# Antibody Fv variants against a bacterial nucleotidyl transferase domain protein

Target sequence: MDKREAVNEAIDKVRAYKSLVKKYFPVPVEKVYLFGSYAKGSFRKDSDIDVAIVVNHIEGDFFSIDPLLWNLKHQIDDRIEPILIATDSDMVDFLGEVKKFGMEIV

Starting Fv: VH: QVQLVQSGAEVKKPGASVKVSCKASGYTFTSYTMEWVRQAPRQGLEWMGEIFGDSDITKLNQKFKDRVTMTRDTSTSTVYMELSSLRSEDTAVYYCARREYRIKVDYWGQGTLVTVSS VL: DIVMTQTPLSLSVTPGQPASISCRSSQSLKRKYGNSRLYWYLHKPGQPPQLLIYEVSNRASGVPDRFSGSGSGTDFTLKISRVEAEDVGVYYCMQAHKKPDTFGGGTKVEIK

Modelled complex:
Amino acid sequence: MDKREAVNEAIDKVRAYKSLVKKYFPVPVEKVYLFGSYAKGSFRKDSDIDVAIVVNHIEGDFFSIDPLLWNLKHQIDDRIEPILIATDSDMVDFLGEVKKFGMEIV
Amino acid sequence: QVQLVQSGAEVKKPGASVKVSCKASGYTFTSYTMEWVRQAPRQGLEWMGEIFGDSDITKLNQKFKDRVTMTRDTSTSTVYMELSSLRSEDTAVYYCARREYRIKVDYWGQGTLVTVSS
Amino acid sequence: DIVMTQTPLSLSVTPGQPASISCRSSQSLKRKYGNSRLYWYLHKPGQPPQLLIYEVSNRASGVPDRFSGSGSGTDFTLKISRVEAEDVGVYYCMQAHKKPDTFGGGTKVEIK
Repeated sequence: MDKREAVNEAIDKVRAYKSLVKKYFPVPVEKVYLFGSYAKGSFRKDSDIDVAIVVNHIEGDFFSIDPLLWNLKHQIDDRIEPILIATDSDMVDFLGEVKKFGMEIV
Repeated sequence: QVQLVQSGAEVKKPGASVKVSCKASGYTFTSYTMEWVRQAPRQGLEWMGEIFGDSDITKLNQKFKDRVTMTRDTSTSTVYMELSSLRSEDTAVYYCARREYRIKVDYWGQGTLVTVSS
Repeated sequence: DIVMTQTPLSLSVTPGQPASISCRSSQSLKRKYGNSRLYWYLHKPGQPPQLLIYEVSNRASGVPDRFSGSGSGTDFTLKISRVEAEDVGVYYCMQAHKKPDTFGGGTKVEIK
């Protein structure tokens, strides 16, 4: 599989993951990004598929969000490495770093 | 307060099926997975599978693949685990559980003993 | 499947003395973004399993501070600084990194 085909496969996987997360997530998902080695083109066959799930705010007391993201990835592709970004608490601007080489998945 | 209440003990013959229920209360049922774990006598714990917020999403341990079915009834907040083609090695205590680490606790049913004997 | 290997299989401890239980996974449980999904349970006869430690080192609600967890990658440890009578039971590590979730074989802790 050439590199372009592998990136397209990763994008398709992330799009499926986005749909699944939006279906079950307790708060609106604002945006989803593919980032990391697949977005940069520096991936290997067994590289993680780095995915940022962006929301505005999370109520920490009411939901078990991290296990949900991890469990949902198993339905799509075990290589997915999700990270949740809440824009109202992204003090180190991790989202800015994600956007630097990442691509939004629509 | 979260509670998981399971159906009572069962005695079955090899080749039969068993369906164990787990009734949930005290939380939004459809927002969480429910998992099934069993322990045979003198054995460790074994994860059987999980059912997600609706019956269309399950993940089953391949060890049981075509013998286990997990379903749910949202109107009664109840999850079911059905194990078919029972064998003597299926004799175990079966637990339902909802794991929730963000509040530093998970919830387990009381267990259901299923005995398979000829 | 990820195989979880616990040692020792059993442990007989004088009250007030420390205990240590090892758990080794057949594959790394490292995560890029977050703590390893490695858990410790205590299973007492006649009760459902009780969560002690979640994500390697975090004590569950109501668990005394004499329990601590540590480790990374493939090697994890549960320590009890001073064993008490109520600590008797079978301890299990469990991983939820890859499906199926898998438990260690258990370590029986007794008071001698």

The target was a bacterial polymerase nucleotidyl transferase domain-containing protein. The site combined a helical face, including Y24, S64, D66, P67, W70 and H74, with an acidic patch formed by loop residue D48 and strand residues D50 and E81. The starting heavy chain lay against the helices, while the light chain reached from target W70 to the acidic patch.

Every structure and outcome here reflects a computed view of the interface, not a laboratory measurement. Numbering is sequential along each chain. Each round was compared with its parent, the best design up to that point.

## Round 1: heavy-chain T58→Q and K104→N

Heavy-chain T58→Q in CDR-H2 and K104→N in CDR-H3 were together predicted to strengthen binding, and the variant became the parent. Position 58 only grazed target Q75 before and after, and position 104 had no lasting target contact in either form. The contacts did not explain the gain, and neither mutation was tested alone.

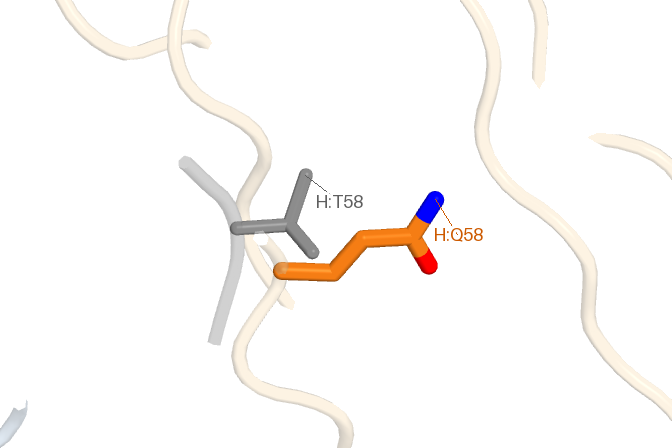
Heavy-chain T58→Q, with the old side chain gray and the new one orange; target residues, blue in the close-ups, were too distant to draw here. Here and below, any dashes link polar atoms that lie close in one sampled model; the text follows the consensus of the predictions, so the two can differ.

## Round 2: light-chain A96→Y

Light-chain A96→Y in CDR-L3 was expected to hurt and was dropped. Alanine had just brushed target W70 and H74, whereas tyrosine packed against W70 and N71 and hydrogen-bonded with both. Elsewhere, heavy-chain R102 gained contact with target P67, and light-chain R37 traded its hydrogen bond to target N71 for a salt bridge with D66. Light-chain Y33, however, lost its hold on target D50. The larger ring may have shifted the interface at the expense of more useful interactions.

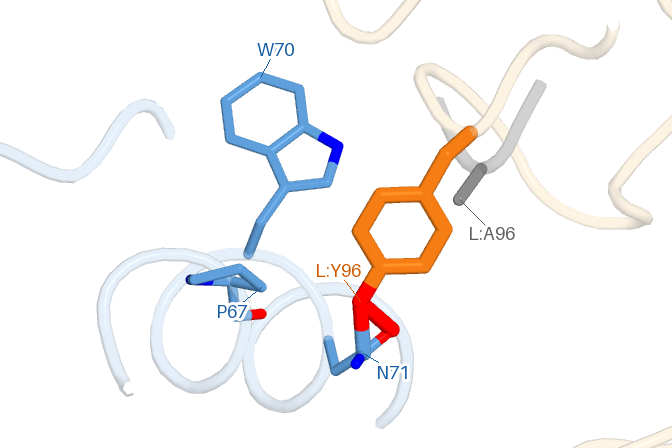
Light-chain A96→Y beside target P67, W70 and N71.

## Round 3: light-chain Y33→R

With light-chain Y33→R in CDR-L1, the Fv was expected to be a much weaker binder, so the parent stayed. Tyrosine had rested against target F35, D50, E81, P82 and I83, with a hydrogen bond to D50. The variant could not be placed reliably on the target. Although arginine would complement the nearby acids, this spot probably needed an aromatic ring to cover its nonpolar surface.

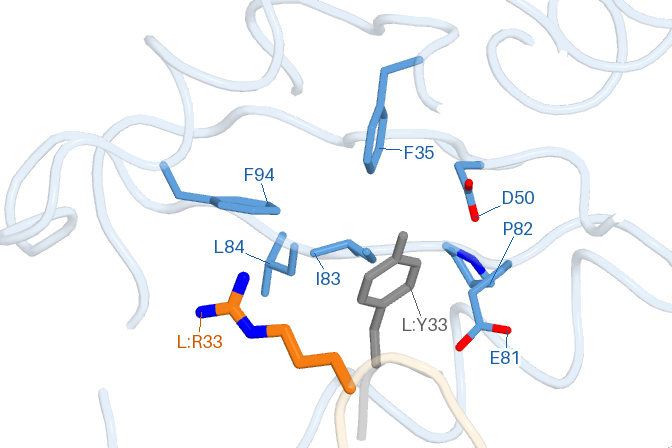
Light-chain Y33→R among target residues including F35, D50, E81, P82 and I83.

## Round 4: heavy-chain K59→R and R102→G

Pairing heavy-chain K59→R in CDR-H2 with R102→G in CDR-H3 was predicted to weaken binding greatly, and the pair was set aside. In the parent, K59 hydrogen-bonded to the backbone of target H74, while R102 lay against target S64 and bonded to it backbone to backbone. No dependable binding mode emerged for the variant, and this round alone could not assign the loss to either mutation.

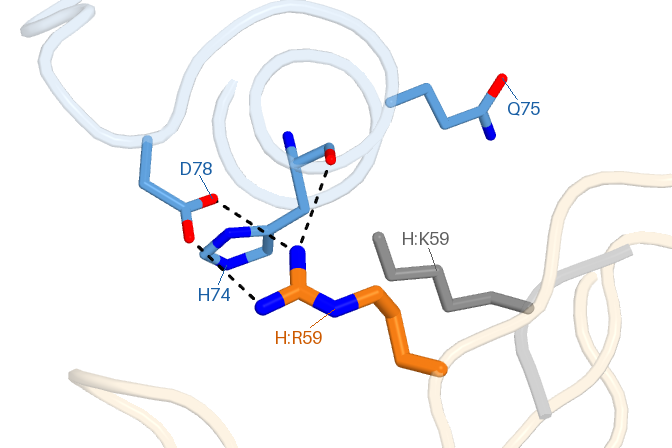
Heavy-chain K59→R near target H74, Q75 and D78.

## Round 5: heavy-chain R102→E and light-chain R31→W

Heavy-chain R102→E combined with light-chain R31→W in CDR-L1 was expected to hurt badly, and neither was kept. Light-chain R31 had formed a salt bridge with target D66 and leaned on W70, while heavy-chain R102 had contacted target S64. The variant's placement was uncertain. Tryptophan cannot form that salt bridge, and glutamate may have been repelled by target D66, so either could have contributed.

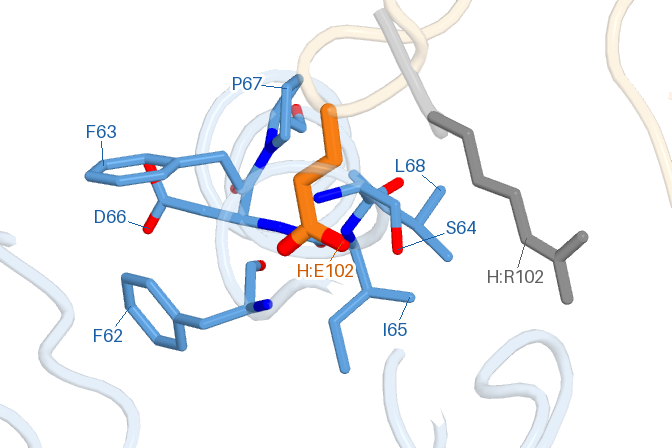
Heavy-chain R102→E, laid onto the parent's pose, with target residues F62 through L68.

## Round 6: heavy-chain F52→T

A far weaker binder was expected from heavy-chain F52→T in CDR-H2, so phenylalanine remained. Its ring had packed against Y24 and L72 on the target's helices, and without it no convincing complex was modelled. Threonine was probably too short and polar to fill that hydrophobic space.

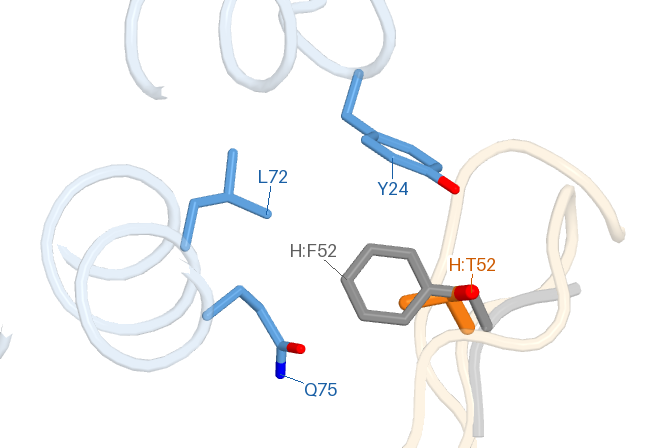
Heavy-chain F52→T, superimposed on the parent's pose, with target Y24, L72 and Q75.

## Round 7: heavy-chain Y101→M and light-chain Y33→R

Heavy-chain Y101→M in CDR-H3, made with light-chain Y33→R, was predicted to weaken binding sharply, and both were discarded. The heavy-chain tyrosine had touched target P26, I65 and L68, and the light-chain tyrosine had covered the surface around target F35 and D50. The variant had no trustworthy pose. Because Y33→R had caused a large predicted loss by itself, the result said little about methionine at position 101.

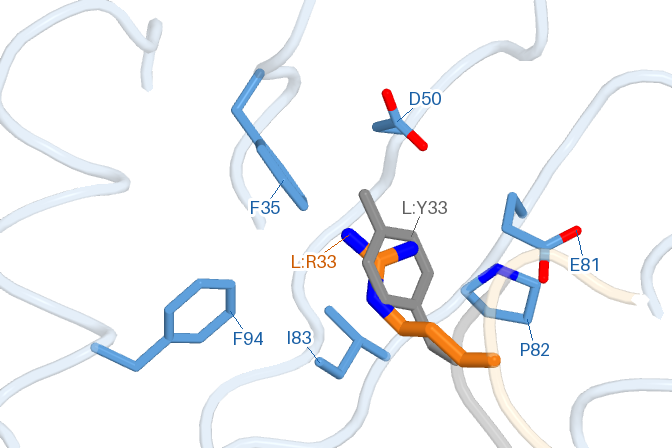
Light-chain Y33→R with target F35, D50, E81, P82, I83 and F94.

## Round 8: heavy-chain S31→M and light-chain R31→F

The variant carrying heavy-chain S31→M in CDR-H1 and light-chain R31→F was expected to be a much weaker binder and went no further. The serine had only skimmed target Y24, whereas the arginine had engaged target D66 and W70. The new complex was too uncertain to read. As in round 5, an aromatic residue had replaced a salt-bridging one, which made the light-chain mutation the likelier cause without isolating it.

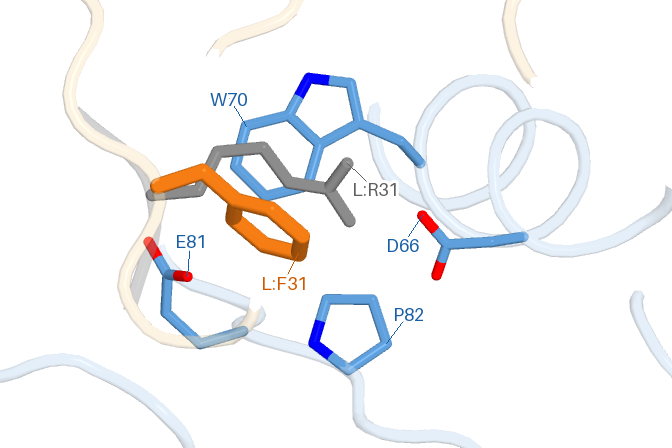
Light-chain R31→F, overlaid on the parent's pose, with target D66, W70, E81 and P82.

## Round 9: heavy-chain I57→L and R102→G

Heavy-chain I57→L in CDR-H2 together with R102→G was expected to help, and both passed into the new parent. Isoleucine had scarcely reached target Q75, but leucine packed against Q75 and L20. Glycine gave up arginine's packing on target S64 while preserving the backbone hydrogen bond, and heavy-chain K59 gained packing against target H74.

Leucine's shape may have suited the helical surface better, though the mutations were not separated. Since glycine was tolerated here, the loss in round 4 more likely involved K59→R.

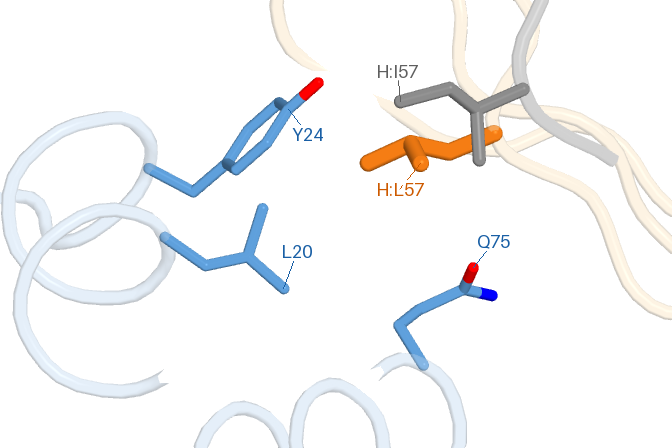
Heavy-chain I57→L beside target L20, Y24 and Q75.

## Round 10: heavy-chain G102→R and light-chain N35→D

The heavy-chain reversion G102→R, with light-chain N35→D in CDR-L1, was predicted to weaken binding, leaving the parent unchanged. Arginine again packed against target S64, but the backbone hydrogen bond was absent. Light-chain position 35 lost its faint contact with target F63. The missing bond or the added negative charge could have mattered, although arginine had been compatible with that bond in an earlier parent.

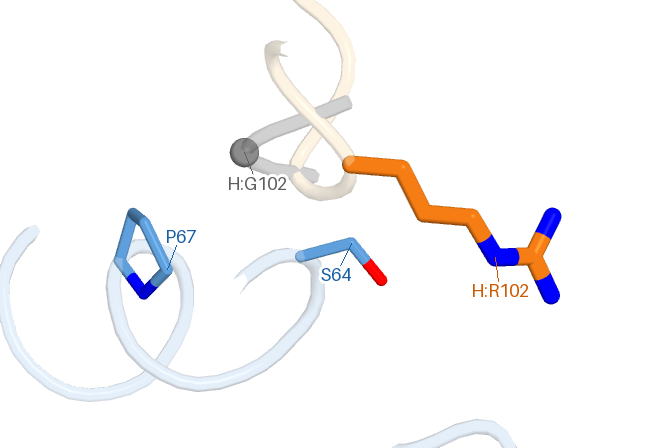
Heavy-chain G102→R near target S64 and P67.

## Round 11: light-chain R37→L

Light-chain R37→L in CDR-L1 was predicted to strengthen binding greatly and was carried forward. In the parent, arginine had packed against target W70 without forming a salt bridge. Leucine contacted both W70 and P67, and heavy-chain Y101 also gained contact with target P67. The proline and tryptophan rings offer a largely nonpolar surface, which probably suited a compact hydrocarbon side chain better than a long, charged one.

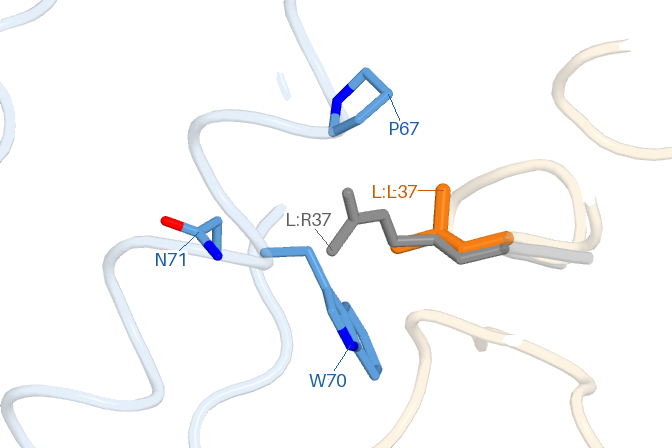
Light-chain R37→L with target P67, W70 and N71.

## Round 12: light-chain R31→L

Light-chain R31→L was expected to hurt severely, so arginine was retained. It had paired with target D66 while lying against W70, and the leucine variant found no credible pose. This single mutation showed that losing R31 was enough for a large predicted loss. Tryptophan, phenylalanine and leucine all lack its charge, suggesting that nonpolar bulk could not replace the salt bridge.

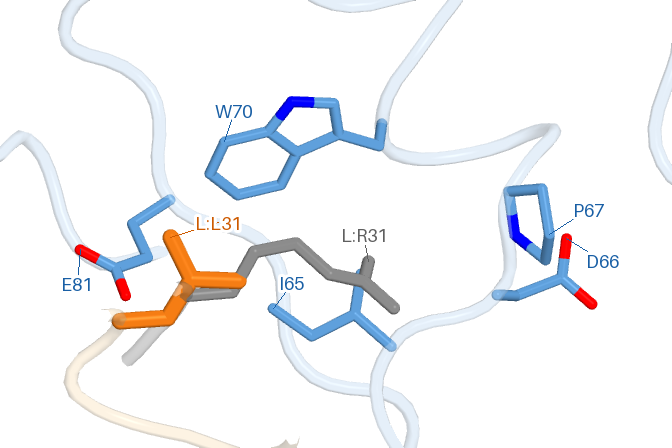
Light-chain R31→L among target I65, D66, P67, W70 and E81.

## Round 13: light-chain H97→Q

A weaker binder was expected from light-chain H97→Q in CDR-L3, and it was not adopted. Both residues made backbone hydrogen bonds with target W70 and H74 and packed against W70, so the contacts did not account for the difference. Histidine's flat ring may simply have fitted the tryptophan better.

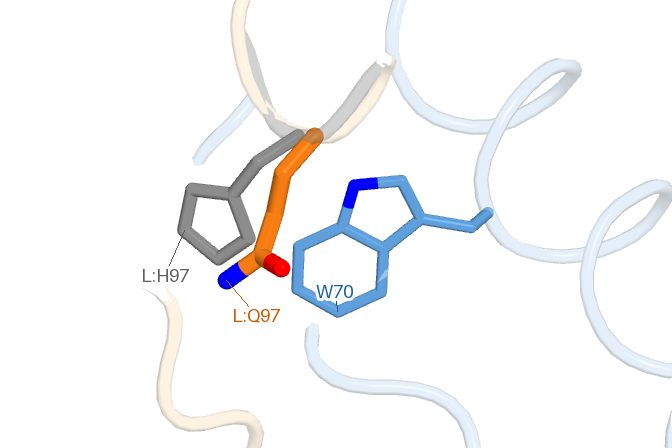
Light-chain H97→Q next to target W70.

## Round 14: light-chain K32→N and L37→M

Light-chain K32→N and L37→M, both in CDR-L1, were jointly predicted to weaken binding, and the parent stood. Lysine's salt bridges with target D48 and D50 became hydrogen bonds from asparagine, while the contacts with target E81 persisted. Methionine kept leucine's contacts with target P67 and W70, but light-chain Y33 lost touch with target P82. Removing a positive charge from the acidic patch was a plausible cause, though methionine could not be cleared.

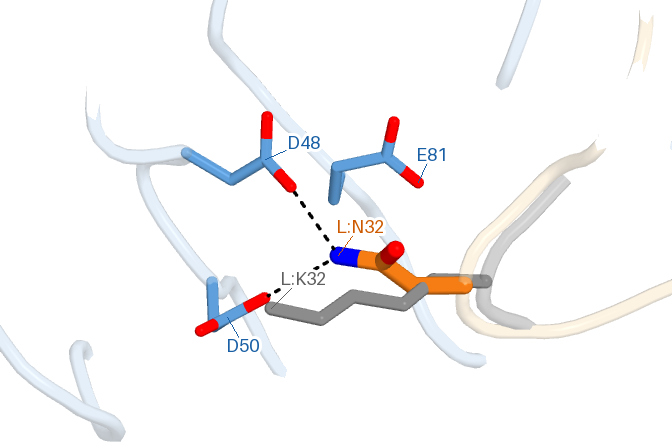
Light-chain K32→N beside target D48, D50 and E81.

## Round 15: light-chain K32→Q and L37→F

With light-chain K32→Q and L37→F, the Fv was expected to be a far weaker binder, and neither mutation was kept. Glutamine held on to target E81 but no longer engaged D48 or D50. Phenylalanine touched target D66 as well as P67 and W70. Meanwhile, heavy-chain G102 lost its backbone bond to target S64, and light-chain Y33 lost both its hydrogen bond and its packing with target D50. The missing charge and the bulkier ring may both have unsettled the interface.

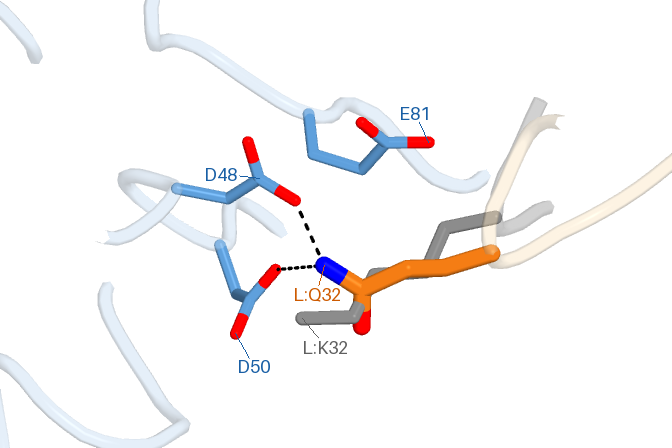
Light-chain K32→Q with target D48, D50 and E81.

## The best design

The best design came from round 11 and carried heavy-chain I57→L, T58→Q, R102→G and K104→N, plus light-chain R37→L. It was expected to be a much stronger binder than the starting Fv, and its interface was modelled with confidence.

Final Fv: VH: QVQLVQSGAEVKKPGASVKVSCKASGYTFTSYTMEWVRQAPRQGLEWMGEIFGDSDLQKLNQKFKDRVTMTRDTSTSTVYMELSSLRSEDTAVYYCARREYGINVDYWGQGTLVTVSS VL: DIVMTQTPLSLSVTPGQPASISCRSSQSLKRKYGNSLLYWYLHKPGQPPQLLIYEVSNRASGVPDRFSGSGSGTDFTLKISRVEAEDVGVYYCMQAHKKPDTFGGGTKVEIK

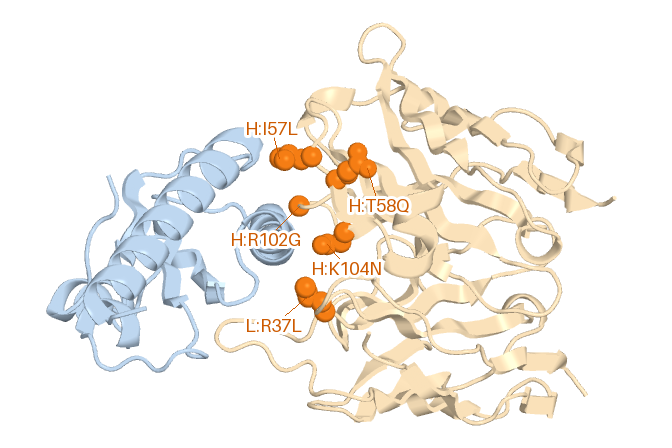
The whole final complex, with the target pale blue, the binder pale orange and the side chains that differ from the start as orange spheres.

## What this target wants from a binder

The predictions favored a CDR-L1 matched closely to the local chemistry. Light-chain R31 supplied positive charge at target D66, as light-chain K32 did at target D48 and D50, although the evidence for K32 came only from paired mutations. Light-chain Y33 provided a ring against target F35, P82 and I83 and a hydrogen bond to D50. Light-chain L37 gave target P67 and W70 a medium-sized nonpolar partner, and histidine was preferred to glutamine at light-chain position 97.

On the heavy chain, the predictions favored aromatic F52 against target Y24 and L72. With less direct support, they also favored L57 against target L20, K59 at the backbone of target H74, and G102 backbone-bonded to target S64.

The changes to avoid were neutralizing light-chain R31 or K32, removing the rings of light-chain Y33 or heavy-chain F52, and enlarging light-chain A96 to tyrosine. Added contacts did not reliably mean stronger predicted binding, particularly when they came with losses around target D50.